# Reading a nanobody interface with RsbW

The starting design is a 115-residue nanobody modelled against helices and neighbouring loops of the Nocardia serine/threonine-protein kinase RsbW. All structures here are computed, and every statement about binding rests on a prediction rather than a measurement.

Starting nanobody: EVQLVESGGGLVQTGDSLRLSCAASGSTKPPRVMAWFRQAPGKQRELVARVFLNGDIDYADFAKVRFTISRDTAKQTVYLQMSSLRPEDTAVYYCAVVLSMQMYWGQGTQVTVSS

Target: MTSTRALRPATETVSVRVPARPIGLTMLRTTVESTAVVAYDDADGAAELGLIVEEVARGLLDSATDDSMLDCTVSCTDDVTRVRMSATTRSELHRDRHAVGWQIVDALTKDTRVIRSTFDHARHGYPTEVDFDWQPGVSAA

Modelled complex:
């Protein structure tokens, strides 16, 4: 007999797959922003999260293999939003060398990690994932 | 135009305390994040501490015990109280804010900790 502490269910979880092209970035940003508006009722925060996701996606797009897709999962809970984004890349994602946008992402997020798997011969590239946490909420001025 | 003015740096001895402050001006919205970074000679700039608009705070491991960050949102000012200073804390300390997906930096204030 196991006593299991119930995990709080995620308030809103959305998974989306878009082309690794500029139009896919716009679709992704808009979807993420809409998800966060529903979850948190904080338009400024939701817009910020959408822009963060777009900036991360742009970094992946720069290294993405031809005709690849971006996958993004956003899980909104009361205290934290977890984002997992992935694509197949042809090269390493060099955050520190190209990274005014990555400095901003790092400043606004927690526990940001870039995970690259070994070369995938079927996809002709390296599966690459970016994970981060984002804190919802706004203090009254 | 967002502008950041740091103050409070200087030369101190090992074991001393020092309080840095940074006032942000030029924006009608409070920054969602205000932060302190530092850069020692020959090293990359590194986060010391940051405070979010909702009050959450992160510290670098080296800062968790000895440094305290706080913000006064009404004054758009962030502070770094540094205690038990060591020579390895010698660096230029930079204030940073993030507003509208842009990062703004102060000019930096030198902190030098002598033996």
């Amino acid at each position: 007999m196991t006593s299991t502490r119930a995990l709080r269910p995620a308030t809103e979880t959305v998974s989306v797959r878009v082309p690794a092209r500029p139009i896919g970035l716009t679709m992704l940003r808009t979807t993420v922003e809409s998800t966060a508006v529903v979850a948190y009722d904080d338009a400024d925060g939701a817009a910020e999260l959408g822009l963060i996701v777009e900036e991360v996606a742009r970094g992946l797009l720069d290294s993405a293999t031809d005709d690849s897709m971006l996958d993004c999962t956003v899980s909104c809970t009361d205290d934290v939003t977890r984002v997992r984004m992935s694509a197949t890349t042809r090269s390493e994602l060099h955050r520190d060398r190209h990274a005014v946008g990555w400095q901003i992402v790092d400043a606004l997020t927690k526990d940001t990690r870039v995970i690259r798997s070994t070369f995938d011969h079927a996809r002709h590239g390296y599966p690459t994932e970016v994970d981060f946490d984002w804190q919802p909420g706004v203090s009254a001025a | 135009e967002v502008q950041l003015v740091e103050s409070g740096g200087g030369l101190v001895q090992t074991g001393d305390s020092l309080r840095l402050s940074c006032a942000a001006s030029g924006s009608t919205k409070p920054p969602r994040v205000m932060a302190w970074f530092r850069q020692a000679p020959g090293k990359q700039r590194e986060l010391v501490a940051r405070v979010f608009l909702n009050g959450d705070i992160d510290y670098a491991d080296f800062a968790k015990v000895r440094f305290t960050i706080s913000r006064d949102t009404a004054k758009q000012t962030v502070y770094l109280q540094m205690s038990s200073l060591r020579p390895e804390d010698t660096a230029v300390y930079y204030c940073a804010v993030v507003l509208s997906m842009q990062m703004y930096w102060g000019q930096g204030t030198q902190v030098t900790v002598s033996s």

Numbering is sequential along each chain, with no antibody scheme. In CDR1, Lys29 and Arg32 pair with the target's Asp44 and Glu48, while Val33 rests on its Leu108. CDR2 meets the target's 106–110 stretch and Gln135. In CDR3, Val98 also touches Leu108, and Met101 lies against the target's Leu51, Ile52 and Ile104.

Substitutions are always in the nanobody. Each mutant is compared with the reference, the best design so far.

## 1. L53M

Leu53 in CDR2 only grazes the target's Val138. What does methionine do here?

The predicted effect is positive, and L53M enters the reference. Met53 brushes the target's Gly137 as well as Val138. Its flexible chain may fit this loop better, though such light contacts explain little.

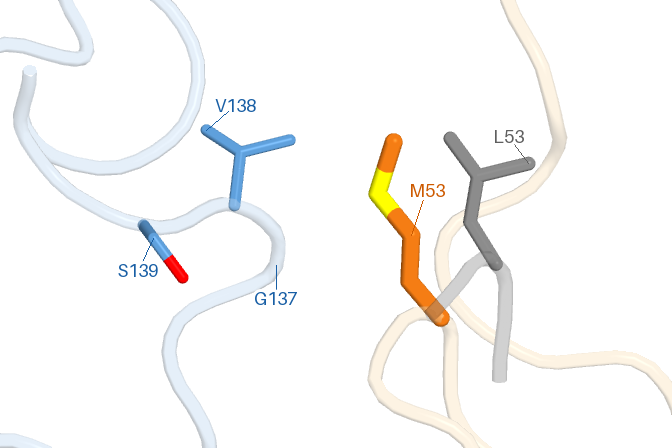
L53M beside target Gly137, Val138 and Ser139, with the old side chain gray, the new one orange and target residues blue. Here and below, any dashes link polar atoms that lie close in one sampled model; the text follows the consensus of the predictions, so the two can differ.

## 2. K29S, R32N and N54R

Lys29 forms a salt bridge with target Asp44, Arg32 bridges to Asp42 and Glu48, and Asn54 skims Asp79 and residues 135–137. What follows from changing all three?

The combination is predicted to weaken binding and is dropped. Arg54 pairs with target Asp79, lies along residues 136–138 and hydrogen-bonds to Ser139. Asn32 hydrogen-bonds to Glu48, but Ser29 has no lasting contact. Losing CDR1's salt bridges may outweigh the gains.

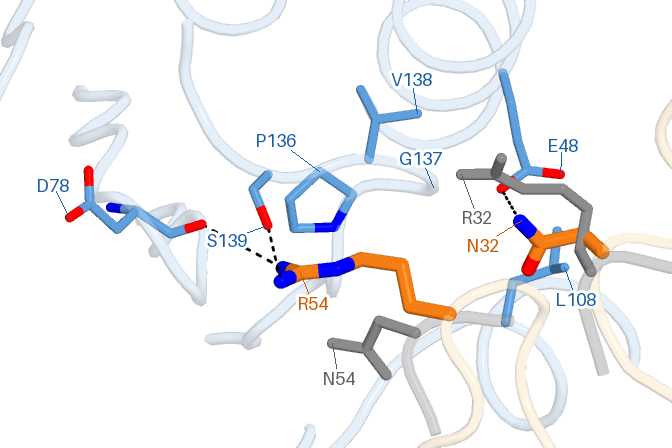
N54R and R32N with target Glu48, Asp78 and residues 136–139.

## 3. M103F

Met103 in CDR3 touches the target's helical Ala107. How does an aromatic ring compare?

It is predicted to be harmless but no improvement, so the reference stands. Phe103 reaches the target's Gln103, Ile104 and Ala107, showing that broader contact need not bring a predicted gain.

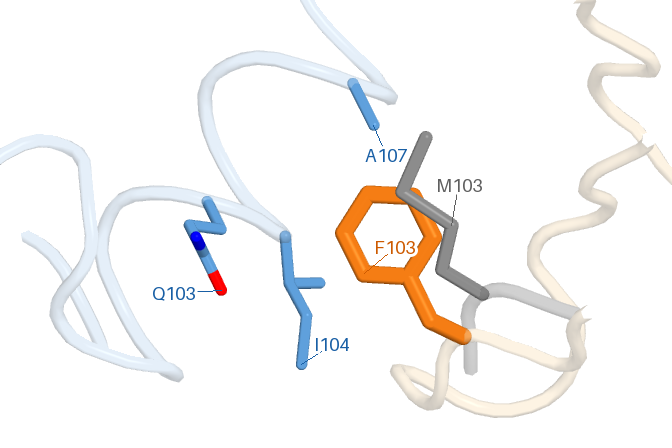
M103F with target Gln103, Ile104 and Ala107.

## 4. K29L and D56P

Lys29 pairs with target Asp44, while Asp56 in CDR2 lightly touches Lys110 and Gln135. What happens when both lose their charge?

The predicted effect is negative, and neither is kept. Pro56 rests on target Gln135 and the nanobody's Asn54 gains contacts, but Leu29 makes no steady contact. The lost salt bridge is again a suspect, although proline could also constrain the loop.

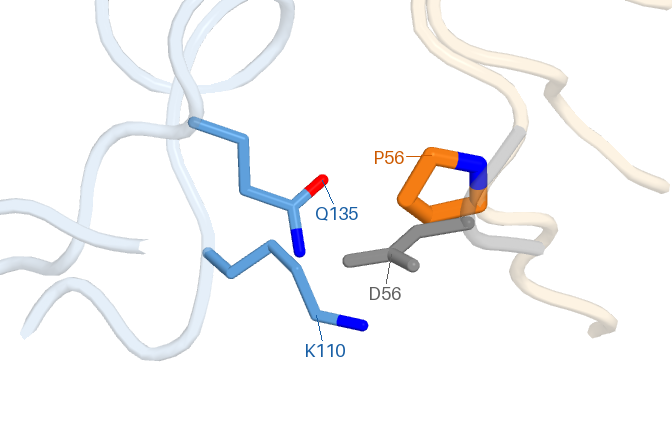
D56P with target Lys110 and Gln135.

## 5. R32N, N54R and I57T

Arg32 pairs with target Asp42 and Glu48, Asn54 skims the loops opposite, and Ile57 has no steady partner. How does this trio fare?

It is predicted to strengthen binding, and all three join the reference. Asn32 hydrogen-bonds to target Glu48 and the Gln135 backbone. Arg54 pairs with Asp79 and hydrogen-bonds to Ser139 and the Asp78 backbone. Thr57 still lacks a partner, while Asp56 takes over Asp58's salt bridge to target Lys110. Retaining Lys29 may explain the contrast with mutant 2, but I57T differs too.

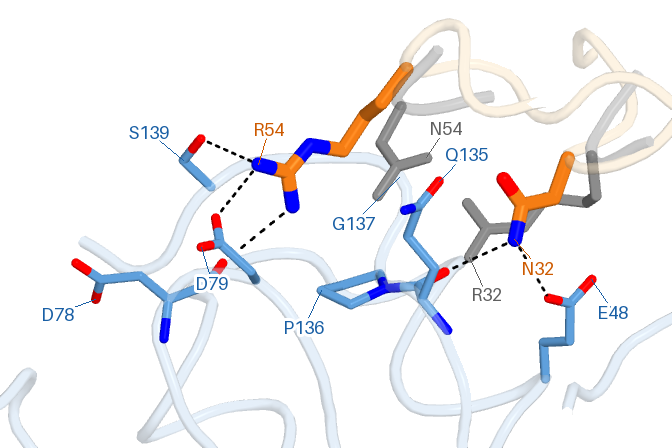
N54R and R32N with target Glu48, Asp78, Asp79, Gln135 and Ser139.

## 6. V33T

Val33 sits against target Leu108. What is the effect of the similarly shaped threonine?

The substitution is predicted to be very harmful, and valine stays. No reliable binding arrangement emerges. Swapping a methyl for a hydroxyl probably puts a polar group against leucine, which cannot hydrogen-bond through its side chain.

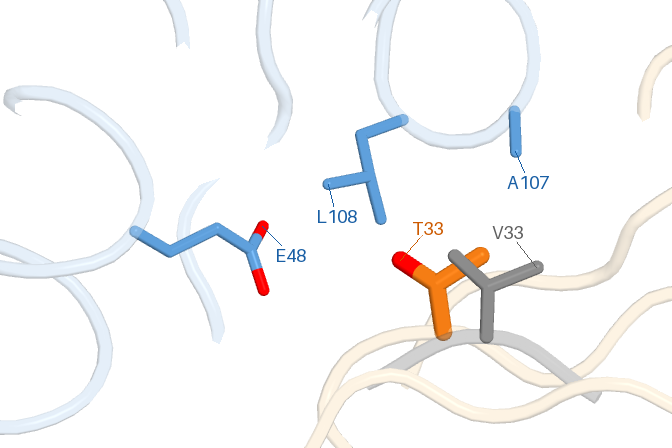
V33T with target Glu48, Ala107 and Leu108.

## 7. F52L

Phe52 in CDR2 lies against target Lys110 and Gln135. How does leucine compare?

Predicted binding weakens sharply, so Phe52 remains. Leu52 touches only Gln135, and the nanobody's Asn32 and Arg54 lose their hydrogen bonds to the target backbone. The flat ring may brace neighbouring contacts in a way a branched chain cannot.

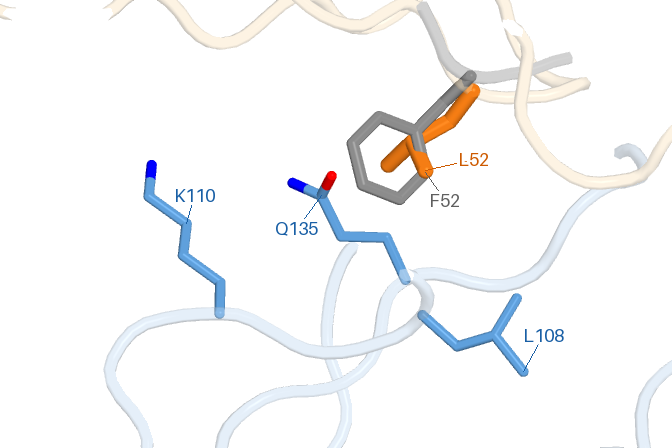
F52L with target Leu108, Lys110 and Gln135.

## 8. R54Q and M103Q

Arg54 engages target Asp78, Asp79 and the loop from Gln135 to Ser139, while Met103 now touches Gln103. What do two glutamines do?

Their predicted effect is strongly negative, and both are discarded. The complex cannot be modelled with confidence. One substitution removes a charge and the other a hydrophobic side chain, so either could be responsible.

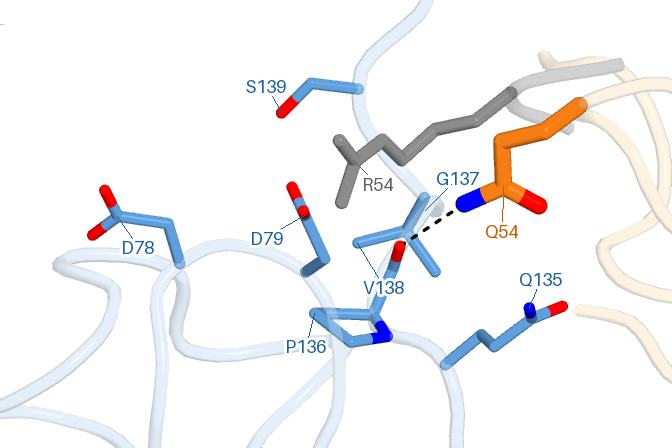
R54Q with target Asp78, Asp79 and residues 135–139.

## 9. R50S and M101F

Arg50 in CDR2 hydrogen-bonds to the backbone of target Asp106, Ala107 and Thr109. Met101 nestles against Leu51, Ile52 and Ile104. What if the first shrinks and the second grows?

The pair is predicted to weaken binding greatly and is rejected. Its placement on the target is uncertain. Serine is probably too short to reach those carbonyls, and phenylalanine may crowd the helices, but the effects cannot be separated.

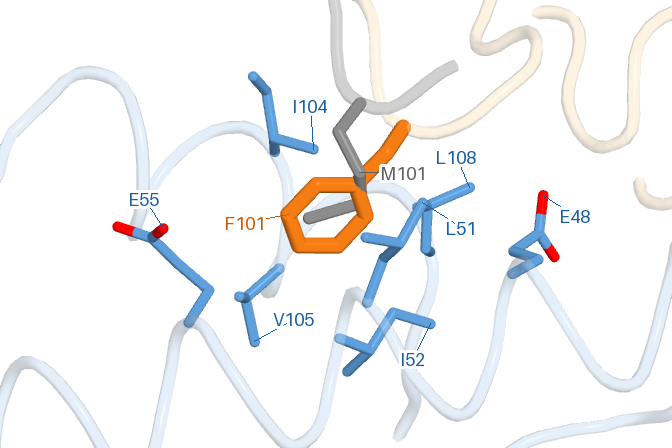
M101F, overlaid on the reference pose, with target Leu51, Ile52, Glu55 and Ile104.

## 10. F52R, R54W and M103F

Phe52 touches target Lys110 and Gln135, Arg54 pairs with Asp79, and Met103 touches Gln103. What comes of rearranging rings and charge?

This mutant is predicted to bind far more weakly, with no dependable pose, and the reference stands. Since M103F was harmless earlier, suspicion falls on the two CDR2 substitutions.

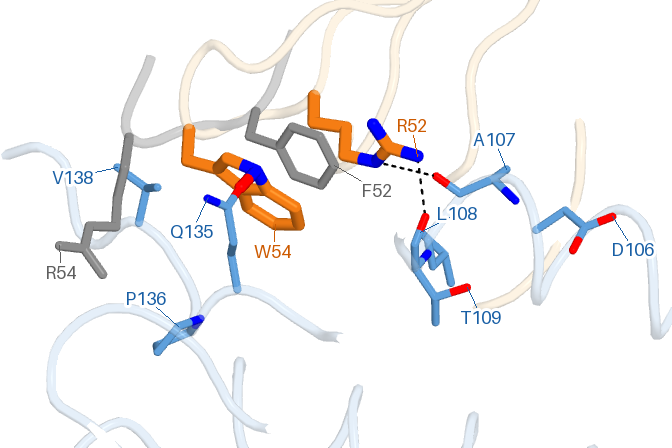
R54W and F52R with target residues 106–109, Gln135, Pro136 and Val138.

## 11. F52Y

Phe52 contacts target Lys110 and Gln135. What does adding a hydroxyl do?

The predicted effect is negative, so phenylalanine stays. Tyr52 keeps both partners, and the contacts do not explain the loss. The hydroxyl may be awkward to accommodate.

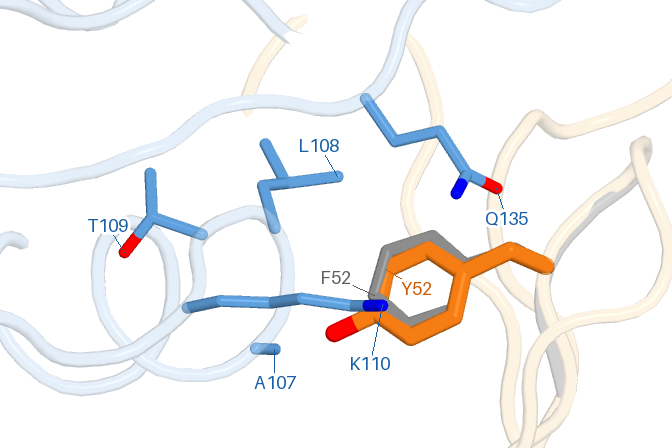
F52Y with target Leu108, Lys110 and Gln135.

## 12. F52K

How does lysine fare in place of Phe52, against the same two target residues?

It is predicted to be severely harmful and is not kept. No convincing complex forms in the model. Lysine both removes the ring and would bring positive charge near target Lys110, a plausible double penalty.

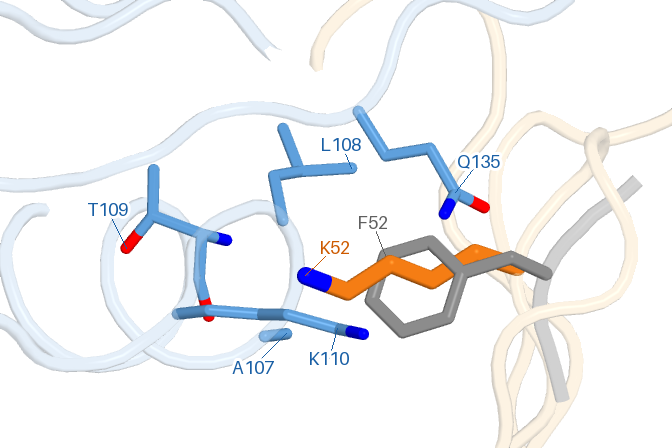
F52K, overlaid on the reference pose, with target residues 107–110 and Gln135.

## 13. R50K and M103F

Arg50 bonds to three target backbone groups, and Met103 touches target Gln103. What happens with lysine and phenylalanine?

Together they are predicted to be helpful, and both enter the reference. Lys50 keeps all three hydrogen bonds and also presses against Ala107, while Phe103 covers Gln103, Ile104 and Ala107. The nanobody's Phe52 gains Leu108 and Thr109, although Asn32 loses its bond to Glu48. Slimmer lysine may allow closer seating. The earlier neutral M103F points toward R50K, but lysine is never tested alone.

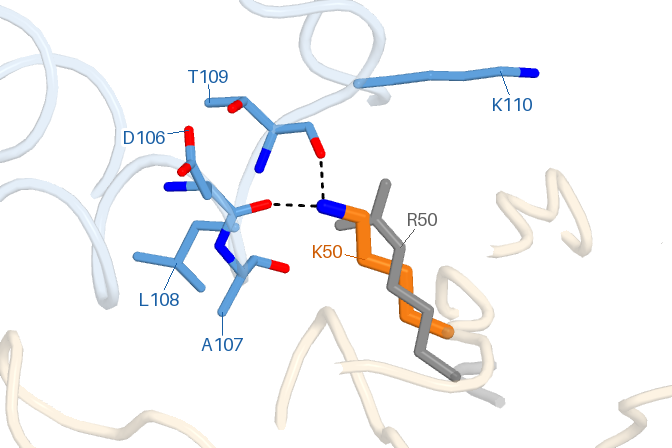
R50K with target residues 106–110.

## 14. N32Y

Asn32 hydrogen-bonds to the backbone of target Gln135. What does a large aromatic residue do here?

N32Y is predicted to weaken binding and is dropped. Tyr32 retains that bond and spreads over target Trp134 through Gly137, while Arg54 adds backbone bonds. These richer contacts leave the decline unexplained.

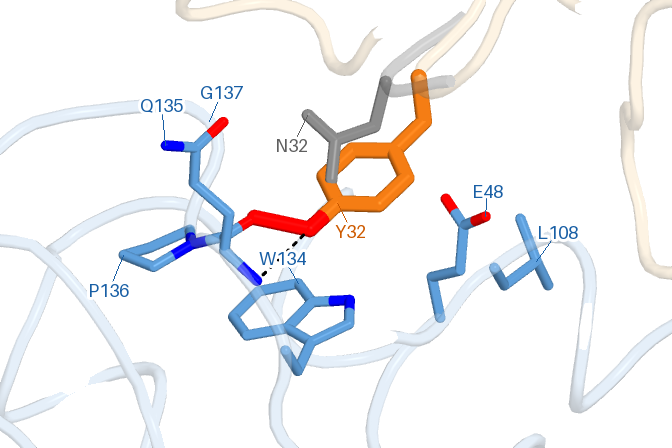
N32Y with target Glu48 and residues 134–137.

## 15. N32Y and R54H

Asn32 bonds to target Gln135, and Arg54 reaches from Asp79 to Ser139. What if tyrosine is paired with histidine?

The predicted effect is strongly negative, leaving the reference unchanged. Tyr32 touches target Trp134 and Gly137, His54 meets only Gln135, and the nanobody's Phe52 loses three partners. The drop exceeds that of N32Y alone, suggesting that histidine fits poorly in this setting.

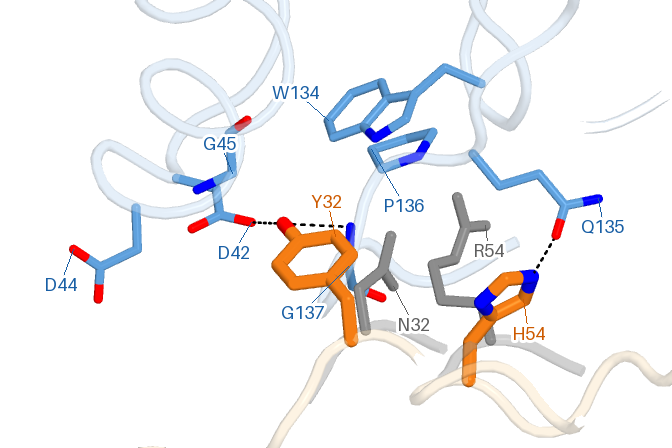
R54H and N32Y with target Asp42, Asp44 and residues 134–137.

## 16. N32S and R54L

With Asn32 still bonded to target Gln135 and Arg54 paired with Asp79, what do serine and leucine do?

Predicted binding is about the same, and the reference is retained. Ser32 hydrogen-bonds to target Glu48, and Leu54 rests on Gly137 and Val138. The Asp79 salt bridge therefore seems dispensable here, perhaps offset by these contacts.

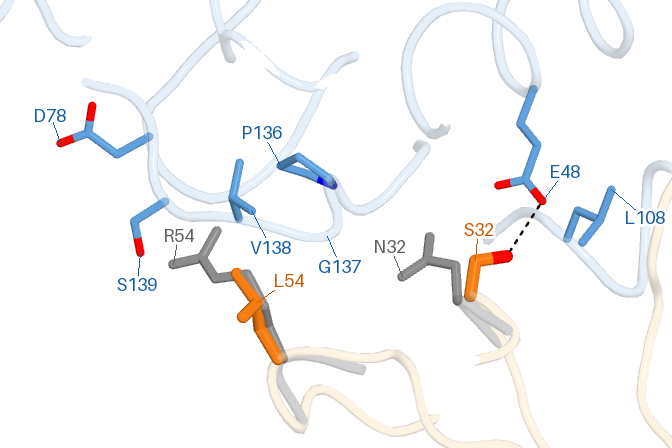
R54L and N32S with target Glu48, Asp78 and residues 136–139.

## What the predictions favor

The best design is mutant 13, carrying R32N, R50K, L53M, N54R, I57T and M103F. Its interface is confidently modelled, and it is predicted to bind far better than the start.

Final nanobody: EVQLVESGGGLVQTGDSLRLSCAASGSTKPPNVMAWFRQAPGKQRELVAKVFMRGDTDYADFAKVRFTISRDTAKQTVYLQMSSLRPEDTAVYYCAVVLSMQFYWGQGTQVTVSS

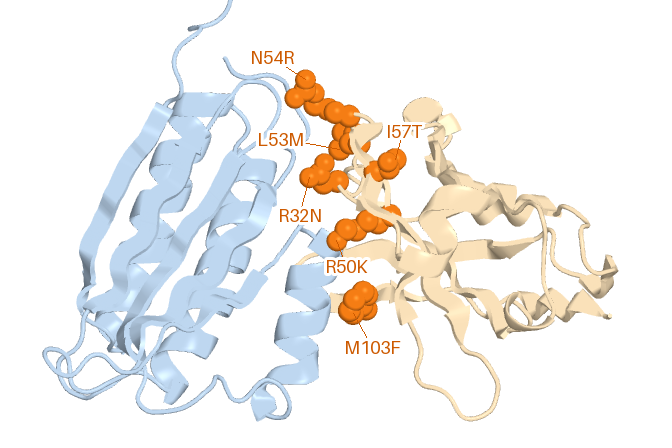
The final complex, with the target pale blue, the nanobody pale orange and side chains that differ from the start as orange spheres.

The predictions favor a hydrophobic core, with the nanobody's Val33 and Val98 on target Leu108, Met101 against Leu51, Ile52 and Ile104, and Phe52 across residues 108–110 and Gln135. Position 50 suits a long, positive donor for the backbone at the helix end, with lysine in the best design. Position 103 accepts methionine or phenylalanine.

At the edges, they favor methionine over leucine at 53 and a small polar residue at 32. Lys29 seems worth keeping opposite target Asp44, though it is never changed alone. Position 54 takes arginine, or leucine alongside Ser32, both lying against target Gly137 and Val138.

The clearest things to avoid are threonine at 33, tyrosine at 32 and replacing Phe52, even with another aromatic. Added contacts alone do not ensure stronger predicted binding.